Engineer: The target is a winged helix-turn-helix domain-containing protein from bacteria.
Target sequence: MSIPKHDQIRVPALSLLADRGQLKLREFEQPLAKYFGLSDSEVQEEYDSGNGKIFYDRISWALSYMNMAGLLNKPKWGVYEINELGKERLKAPEVLNQFIAAQFTEQQVTWFNKPDSPVKRK
Starting nanobody, numbered sequentially along the chain: QVQLVESGGGLVQAGGSLRLSCAASRRLSSYIGIAWFRQAPGKEREFVAKITWGSGDTTYGDSVKGRFTISRDKGKNTVYLQMDSLKPEDTAVYYCAAVLTFKDTVRPEDVNYWGQGTQVTVSS

Here is the predicted structure of the unmutated complex.
């Protein structure tokens, strides 16, 4: 199984916003699926619970983490854009995940990274 | 930041071949793509080819299409430019470039990091 985790999605998602401006959540799926080489079945794969598509949900997590770290604006409900801090941080992509982790308390980081966290959904 | 080092340049007769390599000090998977540019004396830097690191999709400049092939080796963290059917017009310094854009054709101002360059000279 090769569906990327949300911390692998962050740089490509932020790069898409830098290229395209404003995007709705659903508009990330196809360009990112192409970038990661996902098959149609991998894009459509759902959690065992039937509670949504894994890849789509992980895109949502990647955007949520970046938004909470102050890298995005949400000009409207469901619409994302990169802000000036996001553009600055994208210039050093190899340390983006370290930067994002540093914006949270130790408990918040641990909670987000645990498999049973409400944010990650099992 | 990444350091990019080109190798494989040199002098070759027209009709010959060279393979350029671009090695990196950091994981290239942290970037969206790797491009080759070239600059002949008195000219501006010209886009040659790009490979998107994740998908492996490639794009070529019109003047090199069909003669040049860009490829990547993820295990060696290296990008290659195979240059076949070389012409005197291909004489230039060739630069490797790391980019954070999905655009097919990259302009020099879109480049995040440049290599030092390697000289390719094609004699008639």
């Amino acid at each position: 199984m090769s569906i990327p985790k949300h911390d692998q999605i962050r740089v490509p998602a932020l790069s898409l916003l830098a290229d395209r401006g404003q995007l709705k959540l659903r508009e990330f799926e196809q360009p990112l699926a192409k970038y990661f080489g996902l098959s149609d079945s991998e894009v459509q794969e759902e959690y065992d619970s039937g509670n949504g598509k894994i890849f789509y949900d992980r895109i949502s997590w990647a955007l949520s983490y970046m938004n909470m770290a102050g890298l995005l604006n949400k000009p409207k409900w469901g619409v994302y854009e990169i802000n000036e801090l996001g553009k600055e941080r994208l210039k050093a992509p190899e340390v983006l995940n370290q930067f994002i982790a540093a914006q949270f308390t130790e408990q918040q980081v641990t909670w987000f990274n645990k498999p049973d966290s409400p944010v990650k959904r099992k | 930041q990444v350091q990019l080092v080109e190798s494989g340049g040199g002098l070759v007769q027209a009709g010959g071949s060279l393979r350029l390599s671009c090695a990196a000090s950091r994981r290239l998977s942290s970037y969206i793509g790797i491009a080759w540019f070239r600059q002949a004396p008195g000219k501006e830097r010209e886009f040659v080819a790009k490979i998107t690191w994740g998908s492996g999709d490639t794009t070529y400049g019109d003047s090199v299409k069909g003669r040049f092939t860009i490829s990547r080796d993820k295990g060696k963290n290296t990008v290659y430019l195979q240059m076949d059917s070389l012409k005197p017009e291909d004489t230039a310094v060739y630069y490797c470039a790391a980019v954070l854009t999905f655009k097919d054709t990259v302009r020099p101002e879109d480049v995040n990091y440049w290599g030092q360059g390697t000289q390719v000279t094609v004699s008639s």
Structures and outcomes alike are computed here, so any change in binding is a prediction and not a measurement. The first round is p.Phe102Pro, in CDR3. What does it do?

Analyst: It is predicted to diminish binding severely, so the starting design remains the current lead. There, the Phe102 ring packs against the target's Pro12, Ser15, Leu16 and Tyr35, while its backbone hydrogen bonds to the target's Asp19. With proline, the model finds no placement it can trust. Proline has no aromatic ring to fill that patch, which probably contributes.

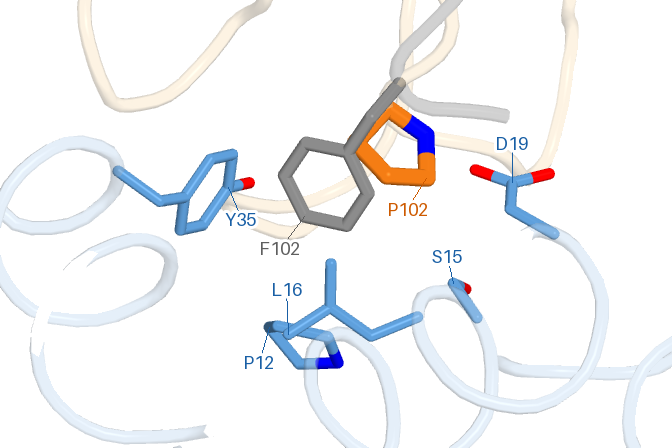
Close-up of p.Phe102Pro laid onto the earlier design's pose, with the old side chain gray, the new one orange, and target residues including Pro12, Leu16 and Tyr35 blue. Dashes in these pictures mark polar contacts in a single prediction; some don't hold up in repeat predictions, and the text doesn't count them.

Engineer: The second round stays at that position with p.Phe102Val. Valine is hydrophobic too, but smaller and branched. How does it fare?

Analyst: Predicted affinity decreases sharply, and the lead does not change. Phe102's contacts with the target's Pro12, Ser15, Leu16, Tyr35 and Asp19 can no longer be relied on, because the modelled complex loses its definition. Valine is greasy enough for this patch, so the likelier shortfall is its small size and missing ring.

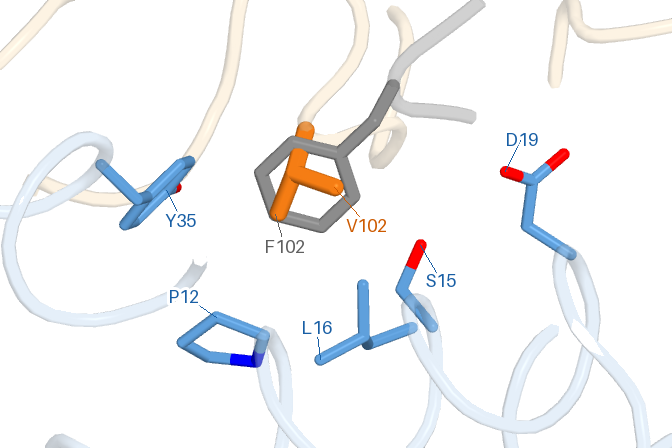
Close-up of p.Phe102Val beside the target's Pro12, Ser15, Leu16, Asp19 and Tyr35.

Engineer: Next is p.Phe102Ile, which restores some bulk without the ring. Is that enough?

Analyst: No, it is a far poorer predicted binder than the lead, which still carries Phe102. Again the model cannot settle on how the nanobody sits, so no replacement contacts can be described. Isoleucine is larger than valine yet fares badly too, which suggests that the flat aromatic ring matters here, beyond hydrophobicity alone.

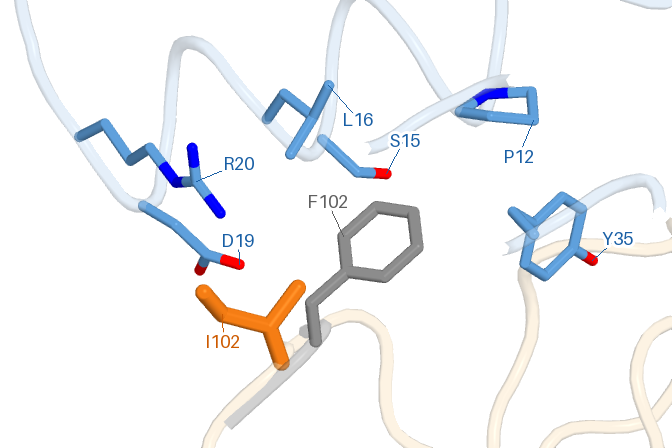
Close-up of p.Phe102Ile laid onto the earlier design's pose, near the target's Leu16, Asp19 and Tyr35.

Engineer: Moving to CDR2, the mutation is p.Thr52Leu. Thr52 sits against the target's Tyr35. What happens when a polar side chain becomes a hydrophobic one?

Analyst: The modelled interface improves, and p.Thr52Leu is carried forward into the current lead. The contacts do not fully explain why: Leu52 touches the target's Tyr35 only lightly in this model, less than Thr52 did. What appears elsewhere is a hydrogen bond from the backbone of the binder's Ile32 to that same Tyr35. A small resettling of the nanobody around Tyr35 may be part of the gain.

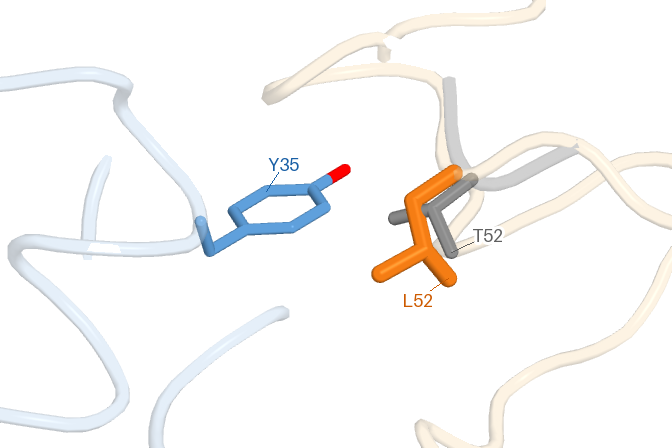
Close-up of p.Thr52Leu beside the target's Tyr35.

Engineer: Ile32, in CDR1, is the next position, with p.Ile32Met. It swaps a branched hydrophobic side chain for a longer, more flexible one. What is the effect?

Analyst: This one is predicted to diminish binding by a wide margin, so Ile32 stays. In the lead, its side chain packs on the target's Val11, Pro12, Ser15 and Tyr35, and its backbone hydrogen bonds to Tyr35. With methionine, no dependable arrangement emerges. Since both residues are hydrophobic, shape is the plausible difference: the compact, branched side chain may simply fit this spot better.

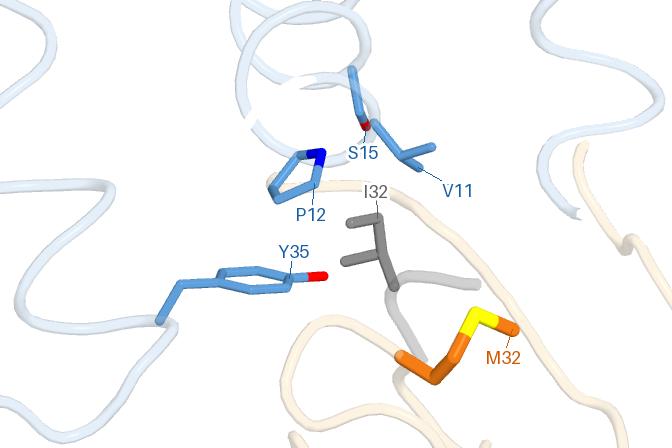
Close-up of p.Ile32Met beside the target's Val11, Pro12, Ser15 and Tyr35.

Engineer: Then p.Leu100Val in CDR3, which trims a hydrophobic side chain that packs on the target's Leu90 and Pro93. Can the interface tolerate it?

Analyst: Binding is predicted to weaken greatly, and the lead keeps Leu100. Val100 leaves Leu90 and Pro93 and packs on the target's Val11 and Ser15 instead, with a backbone hydrogen bond to Ser15. Neighbours move as well: the binder's Ser30 and Tyr31 lose their contacts with the target's Glu94, and Tyr31 turns from Pro93 to Val11 and Pro12. The shorter side chain probably cannot hold the Leu90 and Pro93 end, and the new contacts do not make up for it.

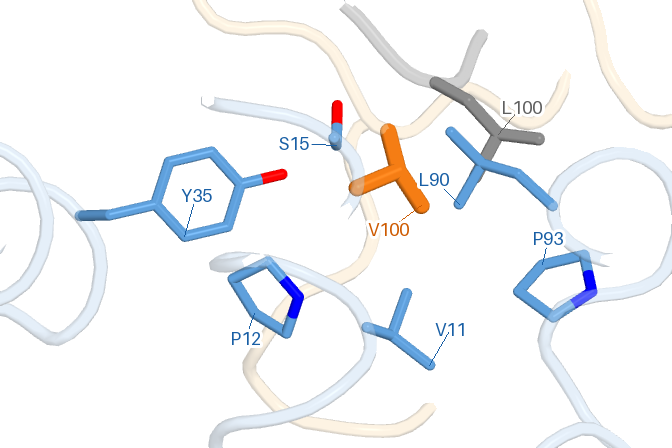
Close-up of p.Leu100Val with the target's Val11, Ser15, Leu90 and Pro93.

Engineer: Back in CDR1, the round tests p.Ser30Gly. Ser30 rests on the target's Glu94, and glycine removes the side chain altogether. How does it compare with the current lead?

Analyst: Much worse; predicted affinity decreases strongly and Ser30 is retained. Gly30 makes only slight contact with the target's Val11 and Pro93, and the packing on Glu94 is gone. Losing even a small side chain at this edge appears costly, perhaps also because glycine makes the loop more flexible.

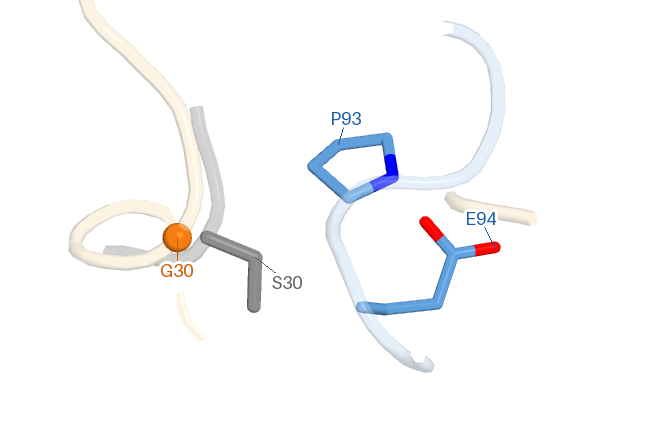
Close-up of p.Ser30Gly beside the target's Pro93 and Glu94.

Engineer: In CDR2, p.Gly54Thr does the reverse and adds a side chain where there was none. Gly54 offers a backbone hydrogen bond to the target's Tyr35. Does the extra reach help?

Analyst: The modelled interface deteriorates badly, so glycine stays. On paper the local contacts look richer: Thr54 hydrogen bonds to the target's Tyr35 through its side chain and packs on Tyr35 and Phe36. But Gly54's backbone bond is lost, as are those from the binder's Ile32 to Tyr35 and from Gln1 to the target's Glu94. The added bulk may be pushing the nanobody out of its preferred seat.

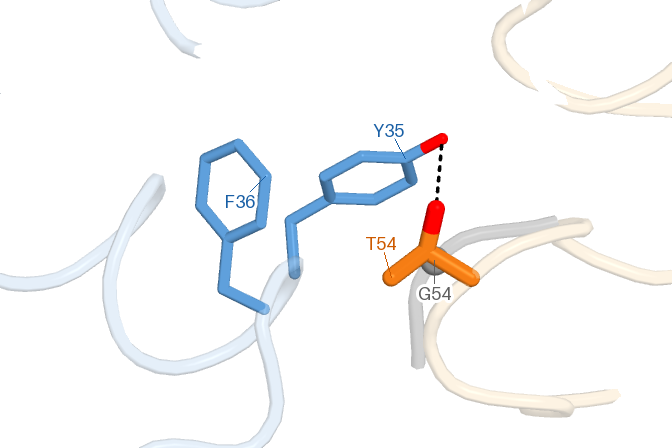
Close-up of p.Gly54Thr beside the target's Tyr35 and Phe36.

Engineer: Position 102 returns with p.Phe102Tyr, which keeps the ring and adds a hydroxyl. What does the model say?

Analyst: It is a better predicted binder, and Tyr102 joins Leu52 in the current lead. All of Phe102's packing on the target's Pro12, Ser15, Leu16 and Tyr35 survives, along with the backbone hydrogen bond to Asp19. The side chain also gains a hydrogen bond to the backbone of Pro12. That extra polar contact, made without giving up the ring, is a reasonable explanation for the gain.

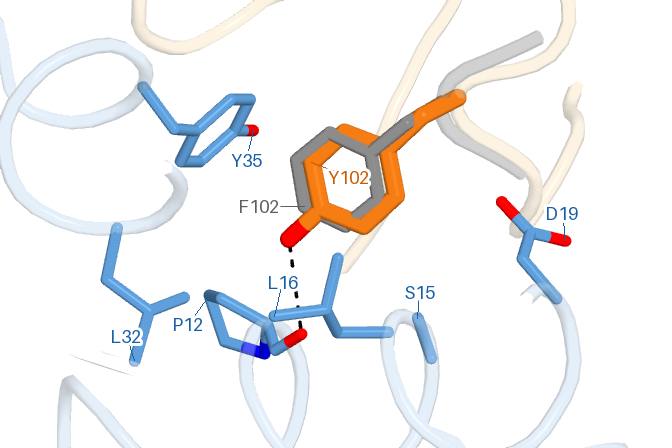
Close-up of p.Phe102Tyr with the target's Pro12, Ser15, Leu16, Asp19 and Tyr35.

Engineer: Near the end of CDR3 comes p.Asn112Asp. Asn112 has no steady contact with the target in this lead, and the mutation introduces a negative charge. Does it matter?

Analyst: Yes, considerably: it is predicted to diminish binding by a large amount, and Asn112 remains. The model loses confidence in the whole placement. With no earlier contact to lose, the interface does not explain the result.

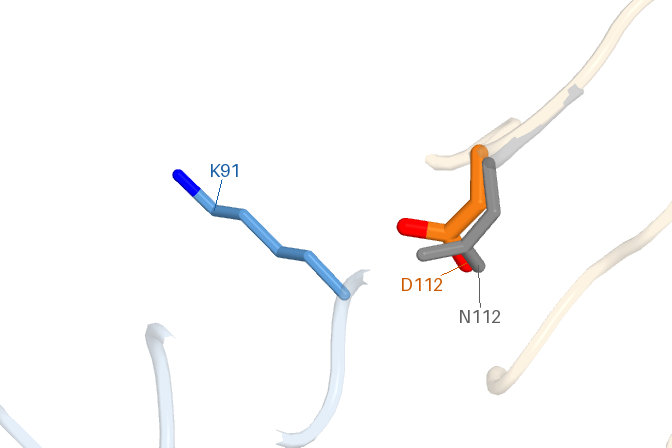
Close-up of p.Asn112Asp laid onto the earlier design's pose, near the target's Lys91.

Engineer: Gly54 gets a second trial with p.Gly54Asp, this time a charged side chain. What follows?

Analyst: A far poorer predicted binder, so Gly54 stays in the lead. Asp54 packs on the target's Tyr35 and Phe36, but the backbone hydrogen bond to Tyr35 disappears, as it did with threonine. Two quite different side chains fail here, which suggests that having any side chain at this spot is the problem.

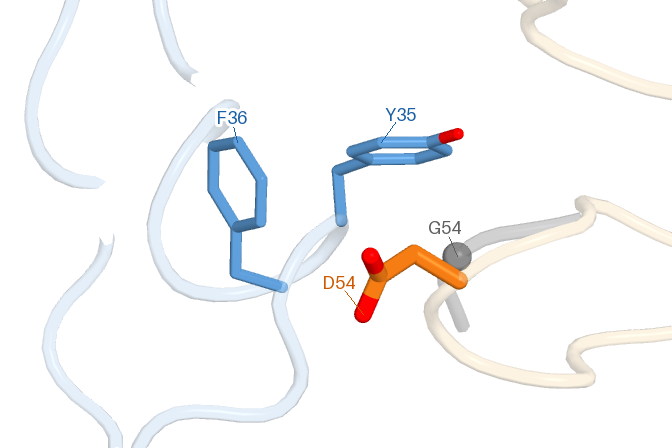
Close-up of p.Gly54Asp beside the target's Tyr35 and Phe36.

Engineer: Now p.Tyr102Arg, which puts a long, positively charged side chain where the aromatic one sits, not far from the target's Asp19. Could the charge pay off?

Analyst: It does not; predicted affinity falls steeply and Tyr102 is kept. No trustworthy pose comes out, so there is no sign of a useful pairing with Asp19. A charged, non-aromatic side chain is probably a poor match for a patch built from the target's Pro12, Leu16 and Tyr35.

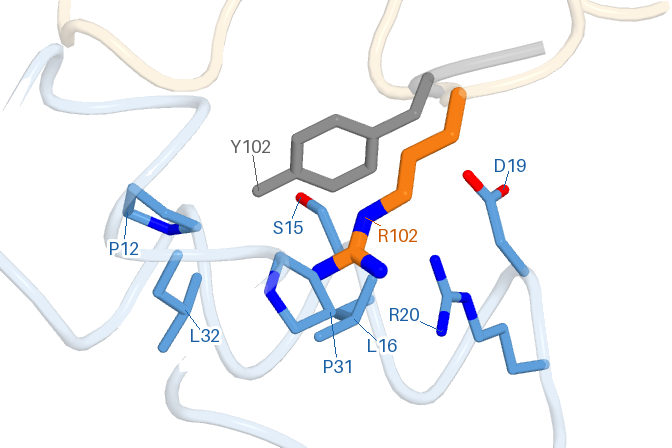
Close-up of p.Tyr102Arg laid onto the earlier design's pose, near the target's Pro12, Leu16 and Asp19.

Engineer: And p.Tyr102Ser, which keeps a hydroxyl but drops the ring?

Analyst: Binding is again predicted to suffer heavily, leaving the lead as it was. The packing on the target's Pro12, Ser15, Leu16 and Tyr35 has nothing to replace it, and the modelled position becomes unreliable. A hydroxyl without the ring evidently does not satisfy the model here.

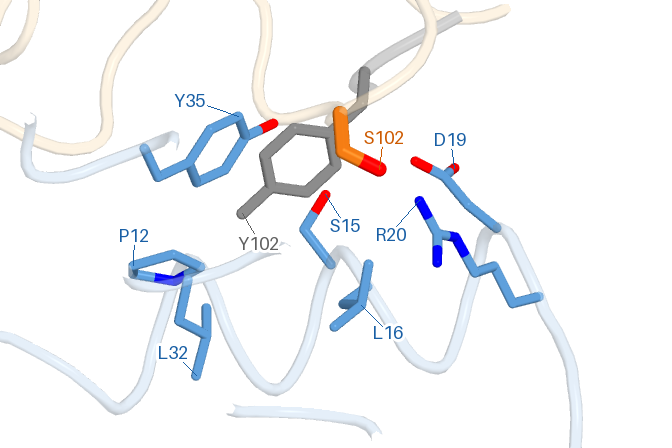
Close-up of p.Tyr102Ser with the target's Pro12, Leu16, Asp19 and Tyr35.

Engineer: At the end of CDR3, p.Tyr113Arg replaces a side chain that hydrogen bonds to the backbone of the target's Lys91. Arginine would sit near a lysine. What is the result?

Analyst: It is predicted to boost binding, and Arg113 enters the current lead alongside Leu52 and Tyr102. The side chain still hydrogen bonds to Lys91's backbone, so the lysine's charge need not be an obstacle. Next door, the binder's Asn112 gains a side-chain hydrogen bond to the same backbone. That added bond may account for some of the improvement.

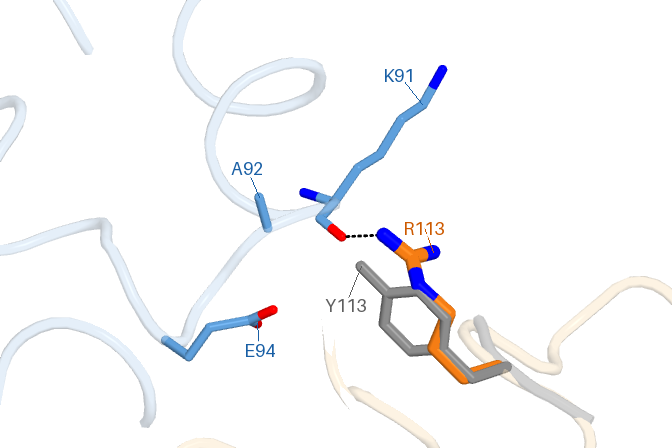
Close-up of p.Tyr113Arg beside the target's Lys91, Ala92 and Glu94.

Engineer: The next mutation is p.Lys103Leu, in CDR3, where Lys103 packs on the target's Asp19. Does exchanging the charge for a hydrophobic side chain change anything?

Analyst: Hardly; predicted binding is about level, and the lead keeps Lys103. Leu103 packs on Asp19 just as the lysine did. The positive charge seems to contribute little here, despite the acidic neighbour.

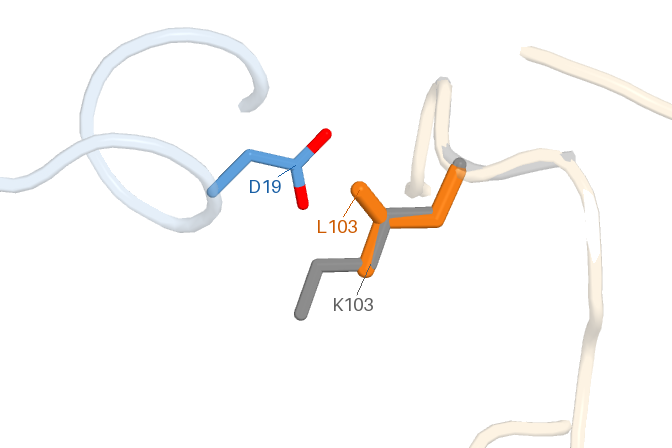
Close-up of p.Lys103Leu beside the target's Asp19.

Engineer: Proline comes back at position 102, now as p.Tyr102Pro in the improved background. Does the changed context rescue it?

Analyst: No. The modelled interface deteriorates drastically and Tyr102 stays. As in the starting design, proline leaves the model without a credible arrangement, and the ring's contacts with the target's Pro12, Ser15, Leu16 and Tyr35 go with it. The missing aromatic side chain remains the simplest explanation.

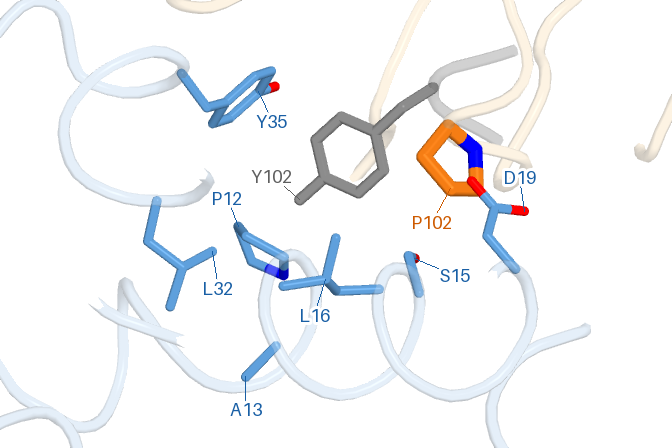
Close-up of p.Tyr102Pro laid onto the earlier design's pose, near the target's Pro12, Leu16, Asp19 and Tyr35.

Engineer: At position 30, p.Ser30Thr adds a methyl group and keeps the hydroxyl. How does it compare?

Analyst: It comes out roughly even with the lead, so Ser30 is kept. Thr30 packs on the target's Pro93 as well as Glu94, and the binder's Arg113 picks up a salt bridge with Glu94. Those additions look favorable, yet they bring no predicted gain, and the contacts do not show why.

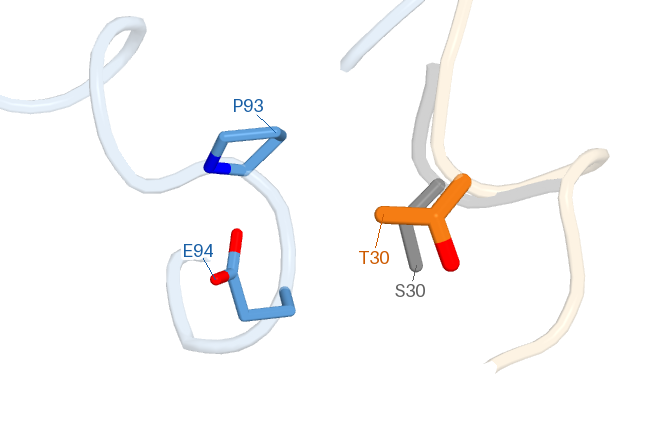
Close-up of p.Ser30Thr beside the target's Pro93 and Glu94.

Engineer: Then p.Tyr102Phe, which removes the hydroxyl gained earlier. Is it missed?

Analyst: Not noticeably; predicted affinity is essentially unchanged, and the lead retains Tyr102. Phe102 loses the side-chain hydrogen bond to Pro12's backbone but keeps the packing on the target's Pro12, Ser15, Leu16 and Tyr35, plus the backbone bond to Asp19. The hydroxyl's benefit may therefore depend on the rest of the design, whereas the ring looks essential.

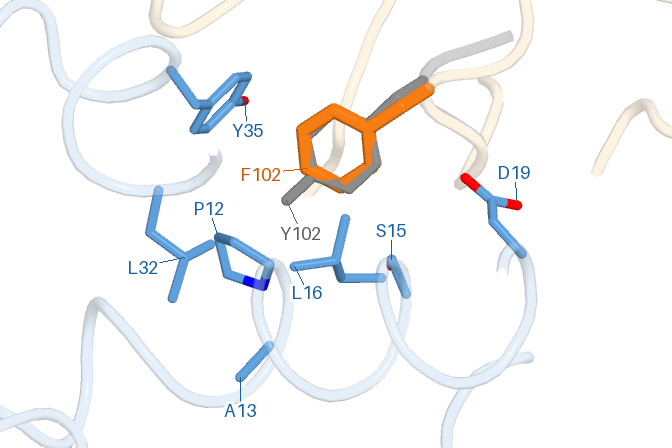
Close-up of p.Tyr102Phe with the target's Pro12, Ser15, Leu16, Asp19 and Tyr35.

Engineer: Which design stands at the end, and what does it teach about this target?

Analyst: The best design is the start plus p.Thr52Leu + p.Phe102Tyr + p.Tyr113Arg, and it is a far better predicted binder than the original.
Final nanobody: QVQLVESGGGLVQAGGSLRLSCAASRRLSSYIGIAWFRQAPGKEREFVAKILWGSGDTTYGDSVKGRFTISRDKGKNTVYLQMDSLKPEDTAVYYCAAVLTYKDTVRPEDVNRWGQGTQVTVSS

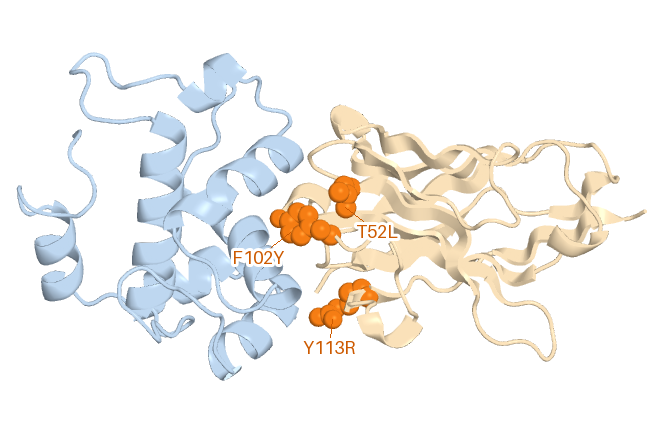
The whole final complex, with the target pale blue, the nanobody pale orange, and the side chains that differ from the start shown as orange spheres.

Engineer: So what does this target want from a binder?

Analyst: Above all, the predictions favor an aromatic side chain at position 102, set against the target's Pro12, Ser15, Leu16 and Tyr35. Tyrosine or phenylalanine serves; proline, valine, isoleucine, serine and arginine all fail. Around that anchor, they favor isoleucine at 32 over methionine and leucine at 100 over valine, so hydrophobic character alone is not enough: shape and length count.

Position 54 is best left as glycine, whose backbone meets Tyr35. Position 30 needs a small side chain, serine or threonine, but not glycine. Leucine at 52 is favored over threonine, though its contacts leave the reason uncertain. Near the target's Lys91, arginine at 113 is preferred to tyrosine, and aspartate at 112 is best avoided, for reasons the model does not reveal. Position 103 is more forgiving, accepting lysine or leucine.

The broader lesson is to protect the aromatic anchor and the close fit around Tyr35, and not to judge a mutation by its added contacts alone: threonine at 54 gains some and is still predicted to bind much less well.